User: How does this nanobody sit on its target, a DUF1854 domain-containing protein from Bacillota?

Target: MKVPYIQGDNAKIERADLTHVNVTMYDGRKFENVQPRRLFPISGLRKYITLLDSEEKEVAIIRNLDTLMEDSKNAVDQCLNQYYLVPKIIRLYEIKEISGNINMHVLTDKGERKFEIWHRYNDIKIIHGTRMLFRDTADNRYEIEDIDKLDKVSRTKLATFI

Starting nanobody: QVQLQESGGGLVQAGGSLRLSCAASGSISRLTAIGWYRQAPGKLRELVAAIFRSGLTDYADSVKGRFTISRDNAKNTVYLQMNSLKAEDTAVYYCNADRPTKWEDLSYWGQGTQVTVSS

Model: Every structure and effect here is computed, and none comes from a binding measurement. Numbering is sequential along each chain, with no antibody scheme.

In the binder's CDR2 loop, F52 rests against target L39, Y48 and I61, while D58 forms a salt bridge with target R63. In CDR3, W103 nestles among target D123, I124, K125, L133, F134, R135 and R141. The binder's framework also takes part, with Y37 against target I42 and L47 against target Y48. This design is our first baseline.

User: What happens with S54->G + A97->Y + T101->K + W103->Q?

Model: Binder S54 touches target V3 and hydrogen-bonds to target E58. A97 has no lasting contact, T101 grazes target Y84, and W103 fills the site just described. The variant is predicted to diminish binding sharply and is dropped. No reliable pose emerges. Losing the large tryptophan ring is a plausible cause, but the mutations cannot be separated.

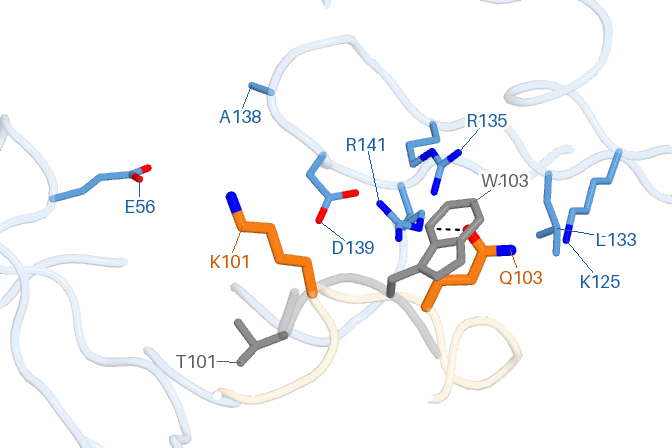
W103->Q and T101->K near target K125, L133, R135 and R141, with old side chains gray, new ones orange and target residues blue. These views use one predicted model apiece and draw its polar contacts as dashes; the text follows the consensus of the predictions, so the two can differ.

User: And G35->R + F52->W + K102->H + E104->Q?

Model: Binder F52 lies on target L39, Y48 and I61, and K102 meets target Y83, Y84, D139 and R141. G35 and E104 lack steady partners. Predicted binding falls steeply, so the baseline stays. The variant cannot be placed with confidence; added bulk at 35 and 52 might crowd the binding face.

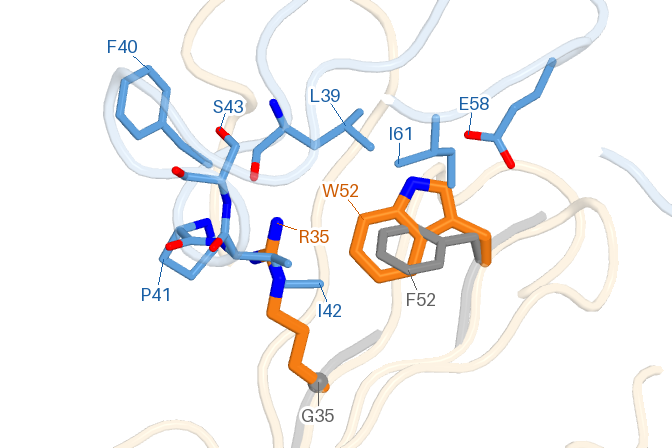
F52->W and G35->R overlaid on the earlier pose, near target L39, F40 and I61.

User: What about L56->V + A97->Y + R99->M + T101->I?

Model: Binder L56 touches target Y5 and I61, T101 brushes target Y84, and A97 and R99 make no consistent contact. This set is also predicted to diminish binding greatly and is discarded. There is no dependable pose to explain why. A97->Y recurs from the first variant, making it a suspect without establishing blame.

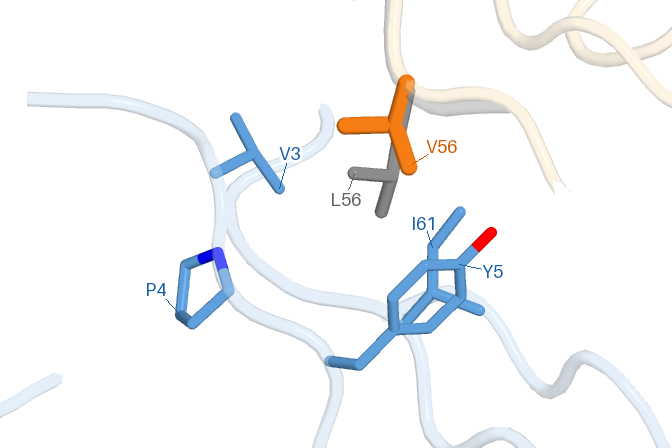
L56->V overlaid on the earlier pose, beside target Y5 and I61.

User: What does R53->M do alone?

Model: Binder R53, in CDR2, only skims target E56 and E58. The mutation is predicted to boost binding and joins the baseline. Methionine settles against target E58, while binder P100 gains a backbone hydrogen bond to target R37 and contact with target T50. The benefit may come partly from CDR3 reseating.

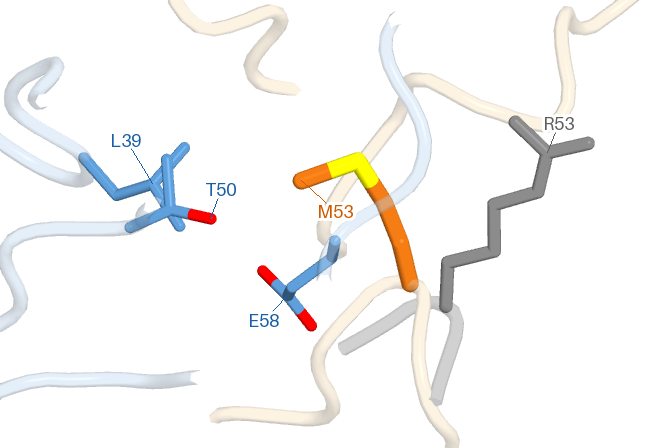
R53->M near target L39, T50 and E58, with the old binder overlaid on the new pose.

User: How does E104->Y fare?

Model: Binder E104 hardly reaches target R131. Predicted binding is essentially unchanged, so glutamate stays. The tyrosine leans on target Y84, a contact that apparently adds little.

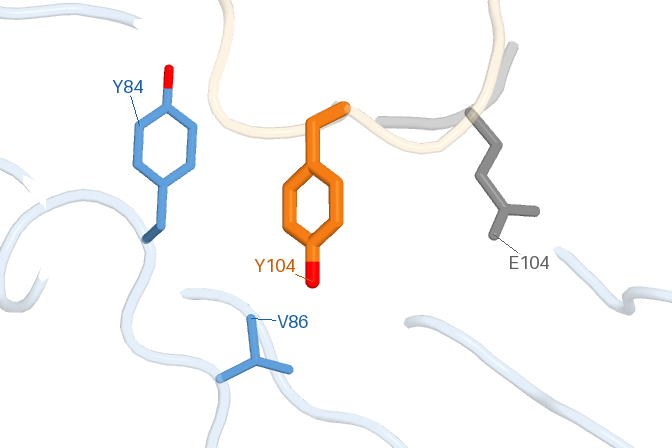
E104->Y near target Y84 and V86, with the old binder overlaid on the new pose.

User: And D98->R + S107->D?

Model: In CDR3, D98 touches target F40 and hydrogen-bonds to its backbone, while S107 has no regular partner. The pair is predicted to boost binding, and both are kept. R98 hydrogen-bonds to the backbone of target R38 and L39 and lies along target L39 and P41. Binder T32 gains contacts, though M53 and S54 lose interactions with target E58. D107 finds no steady partner, so arginine's reach to backbone carbonyls is a likely explanation, but neither mutation is isolated.

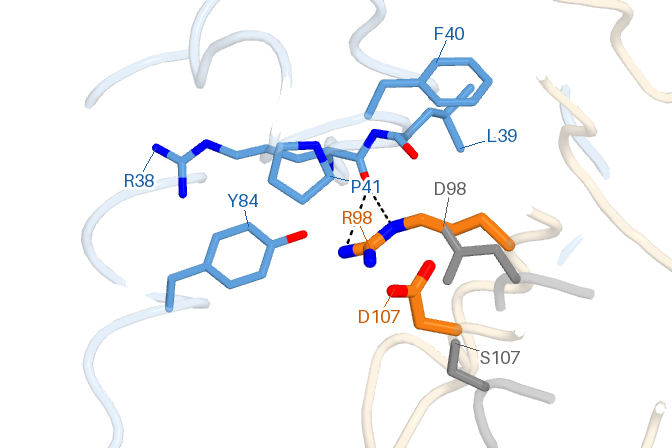
D98->R and S107->D with target R38, L39, F40 and P41.

User: What comes of T32->S?

Model: Binder T32, in CDR1, now touches target L39, T50 and E58. Removing its methyl group leaves predicted binding about level, and the baseline holds. Serine loses those contacts, and binder R99 loses a salt bridge to target E56, suggesting these interactions contribute little.

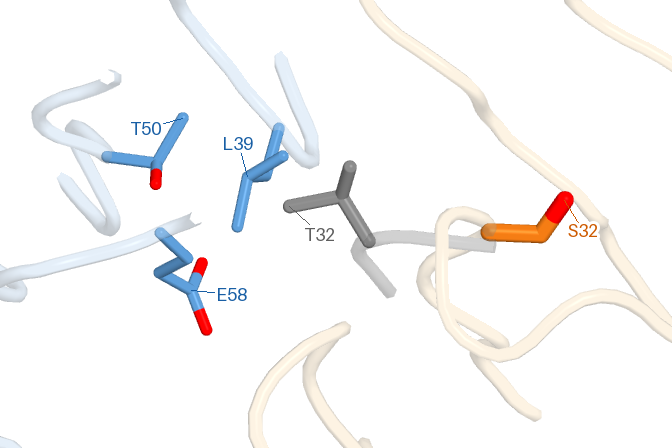
T32->S beside target L39, T50 and E58.

User: What about T32->S + N96->L + P100->V + E104->Y?

Model: Binder T32 has those same contacts, N96 grazes target F40, and P100 rests on target R37, L39 and L52. E104 makes a backbone hydrogen bond to target R37 and a salt bridge with target R131. Together the mutations are predicted to boost binding, giving a new baseline.

S32 hydrogen-bonds to target E58, L96 covers target F40 and P41, and V100 meets target R37, L52 and E58. Y104 gives up the salt bridge but adds contact with target K125 and a backbone hydrogen bond to target Y83. Binder K102 also gains a backbone bond to target R37. Better nonpolar coverage and a loop freed from proline may both help, though no single mutation can take the credit.

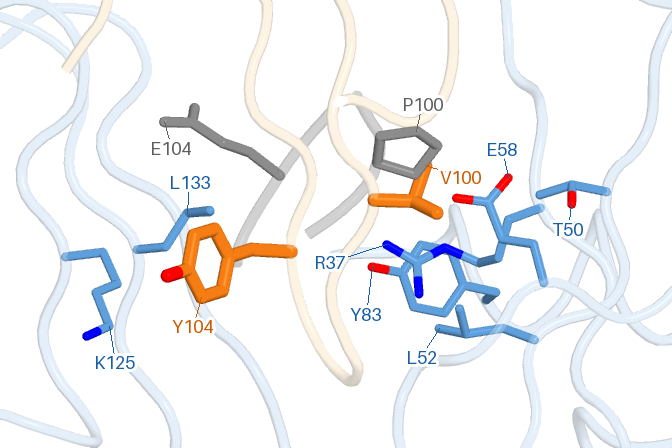
P100->V and E104->Y among target R37, L52, Y83 and K125.

User: What if M53->R restores the original residue?

Model: Binder M53 has no stable contact in this baseline. The reversal is predicted to boost binding and is carried forward. R53 now forms a salt bridge with target E58, which it originally only skimmed. The intervening mutations probably position it better, which would explain why the preferred residue here changes with its surroundings.

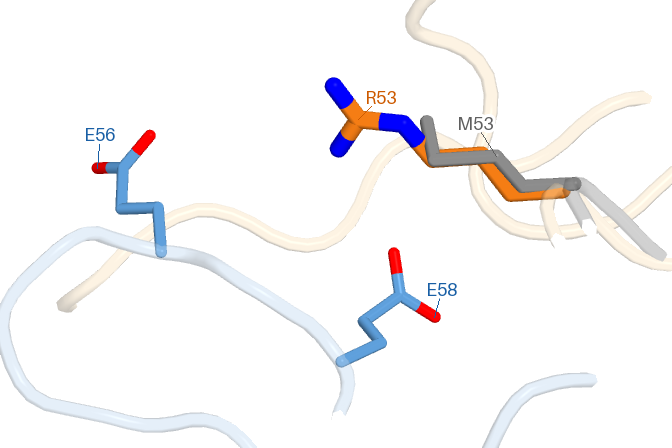
M53->R beside target E56 and E58.

User: How about L96->R + D107->E?

Model: Binder L96 covers target F40 and P41. D107 now touches target P41 and makes a backbone hydrogen bond to target H128. This variant is predicted to diminish binding and is set aside. R96 still touches target F40 and bonds to the backbone of target L39, but E107 merely brushes target I42, and binder Y37 and R45 lose their hold on that residue. Disruption around target P41 and I42 may outweigh the new hydrogen bonds.

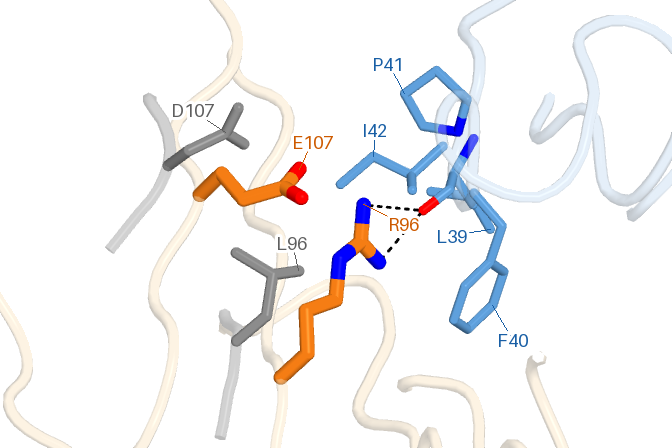
L96->R and D107->E along target L39, F40, P41 and I42.

User: What follows from D58->T + L106->F?

Model: Binder D58 hydrogen-bonds to target Y48 and pairs with target R63, while L106 touches target I127. A large drop in binding is predicted, so neither is kept. T58 retains the bond to target Y48 and F106 still meets target I127, but the salt bridge disappears and binder A33 comes away from target L39 and F40. Losing the negative charge is a reasonable explanation, although the bulkier F106 could contribute.

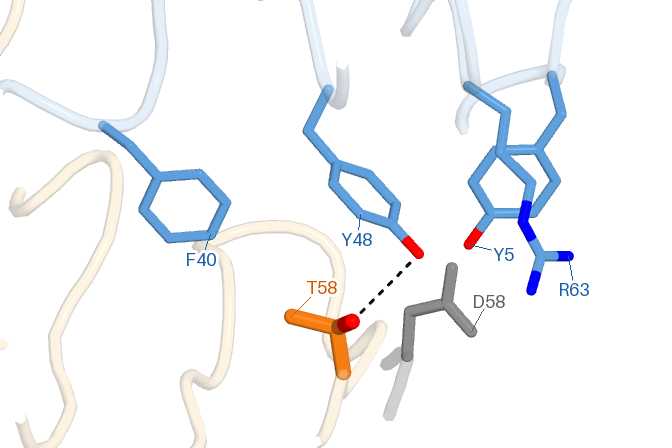
D58->T near target F40, Y48 and R63.

User: And Y104->M + D107->V?

Model: Binder Y104 lies against target K125 and L133, with backbone hydrogen bonds to target R37 and Y83. D107 contacts target P41 and H128. The combination is predicted to diminish binding, leaving the baseline in place. M104 keeps only the bond to target R37, V107 has no steady partner, and framework contacts with target I42 are lost. Either mutation could be responsible.

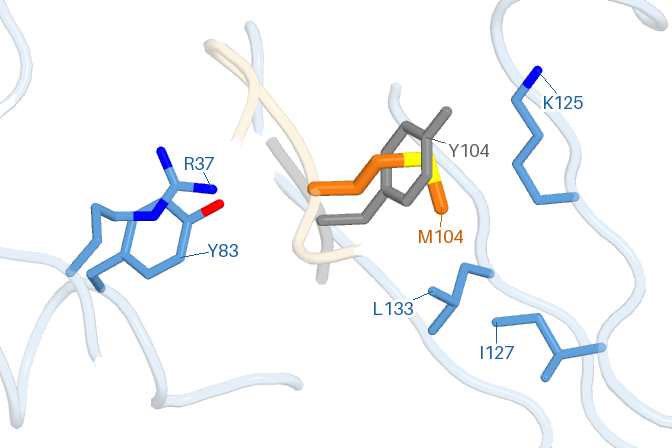
Y104->M among target R37, Y83, K125 and L133.

User: What does S54->I + R98->P do?

Model: Binder S54 touches target V3. R98 bonds to the backbone of target R38 and lies along target L39 and P41. The pair is predicted to diminish binding severely and is rejected. I54 shifts to target Y5, P98 touches target L39 and F40, and binder R53 loses its salt bridge. Proline cannot donate a hydrogen bond and restricts the loop, which may explain the loss, but isoleucine's share is unknown.

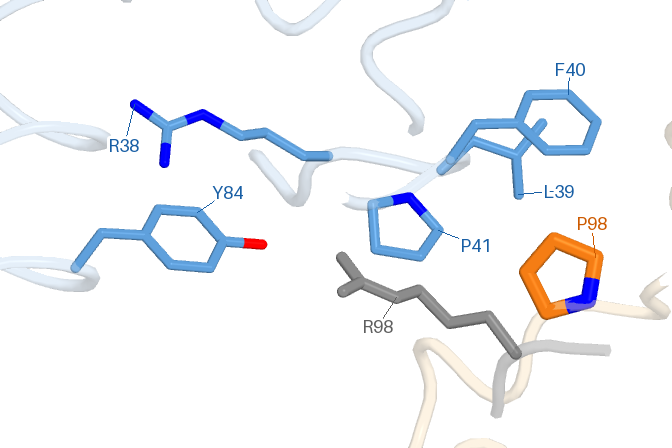
R98->P beside target R38, L39, F40 and P41.

User: What about L96->D?

Model: Binder L96 sits on the nonpolar target pair F40 and P41. The prediction shows no appreciable change in binding, and leucine remains. Aspartate only grazes target F40, and binder R53's salt bridge is lost. The contacts do not explain this tolerance, but leucine appears dispensable.

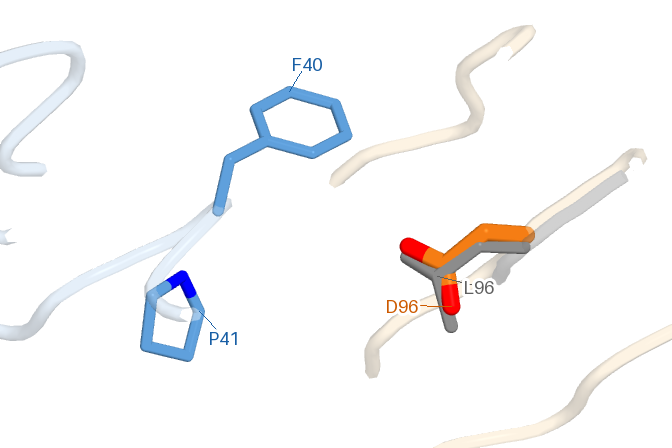
L96->D next to target F40 and P41.

User: How does W103->F compare?

Model: Binder W103 contacts target D123, K125, L133, F134, R135 and R141, with backbone hydrogen bonds to target Y83 and R141. Phenylalanine is predicted to diminish binding, so tryptophan stays. F103 retains only the bond to target Y83 and contact with target R135. The smaller ring probably cannot span this broad site.

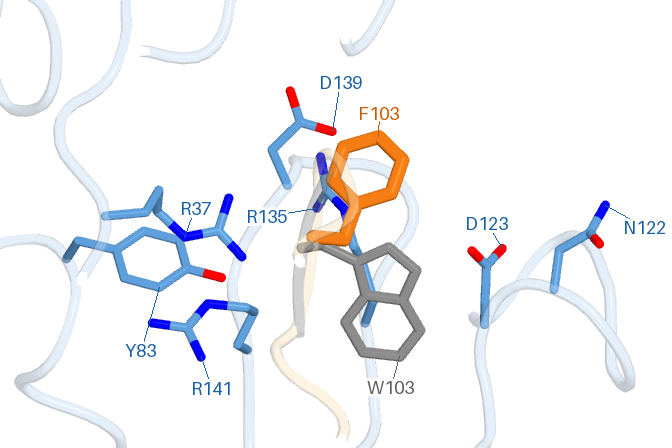
W103->F among target Y83, D123, R135 and R141.

User: And D107->V by itself?

Model: Binder D107 touches target P41 and has its backbone bond to target H128. On its own, valine is predicted to diminish binding and is not adopted. Both contacts vanish, and binder Y37 and R45 lose interactions with target I42. Aspartate may help seat the end of CDR3 and the nearby framework, which also fits the losses in the paired variants containing E107 or V107.

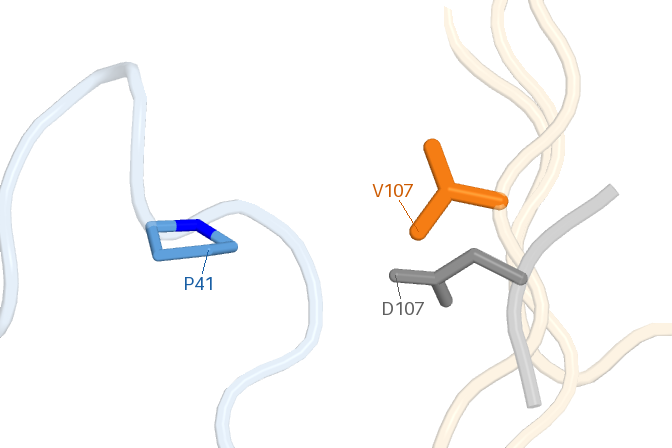
D107->V beside target P41.

User: What happens with R98->H?

Model: Binder R98 bonds to the backbone of target R38 and touches target L39 and P41. Binding is predicted to stay much the same, and arginine is retained. Histidine preserves the hydrogen bond and the contact with target L39, suggesting that these matter more than a full positive charge.

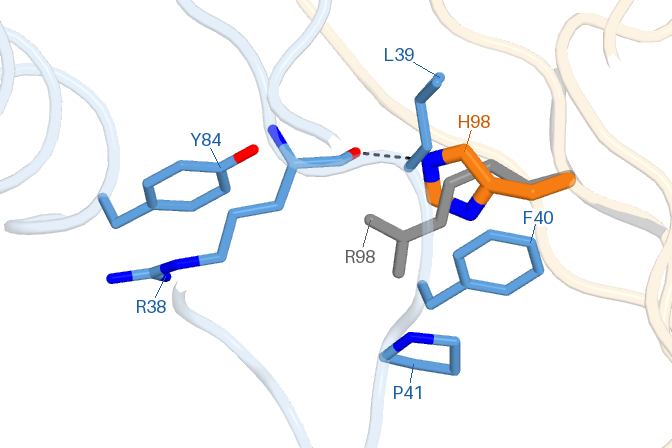
R98->H near target R38, L39 and P41.

User: Which design comes out best overall?

Model: It is the baseline reached with M53->R, which differs from the start by T32->S + N96->L + D98->R + P100->V + E104->Y + S107->D. Its predicted binding is far better than the starting design's, and its interface is modelled with confidence.

Final nanobody: QVQLQESGGGLVQAGGSLRLSCAASGSISRLSAIGWYRQAPGKLRELVAAIFRSGLTDYADSVKGRFTISRDNAKNTVYLQMNSLKAEDTAVYYCLARRVTKWYDLDYWGQGTQVTVSS

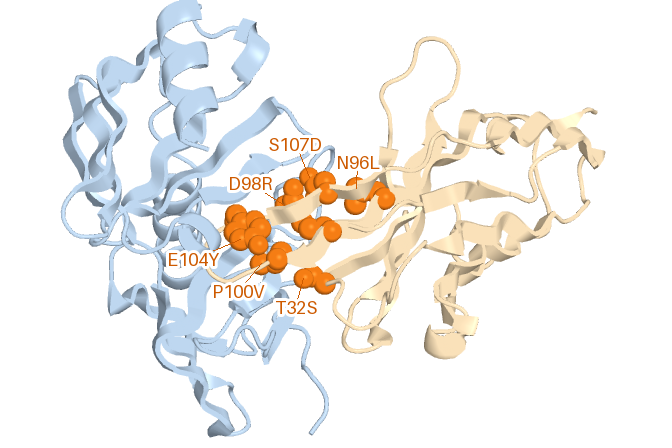
The whole final complex, with the target pale blue, the binder pale orange and side chains that differ from the start as orange spheres.

User: What does this target want from a binder?

Model: The predictions favor tryptophan at binder position 103, spanning the site around target L133 and R135, and aspartate at 107, near target P41 and H128. Single mutations support both. At 98 they favor a hydrogen-bond donor that reaches the backbone of target R38, with arginine and histidine comparable. Arginine suits 53 once it can pair with target E58.

With evidence only from combined mutations, they also favor keeping F52 on the hydrophobic patch around target L39 and Y48, and an acidic residue at 58 opposite target R63. Tyrosine fits at 104 in the final loop, although it is neutral when introduced alone earlier. Binder positions 32 and 96 appear more tolerant.

The predictions argue against shrinking W103 or placing valine at 107 and, less certainly, against proline at 98, tyrosine at 97 or removing the charge at 58.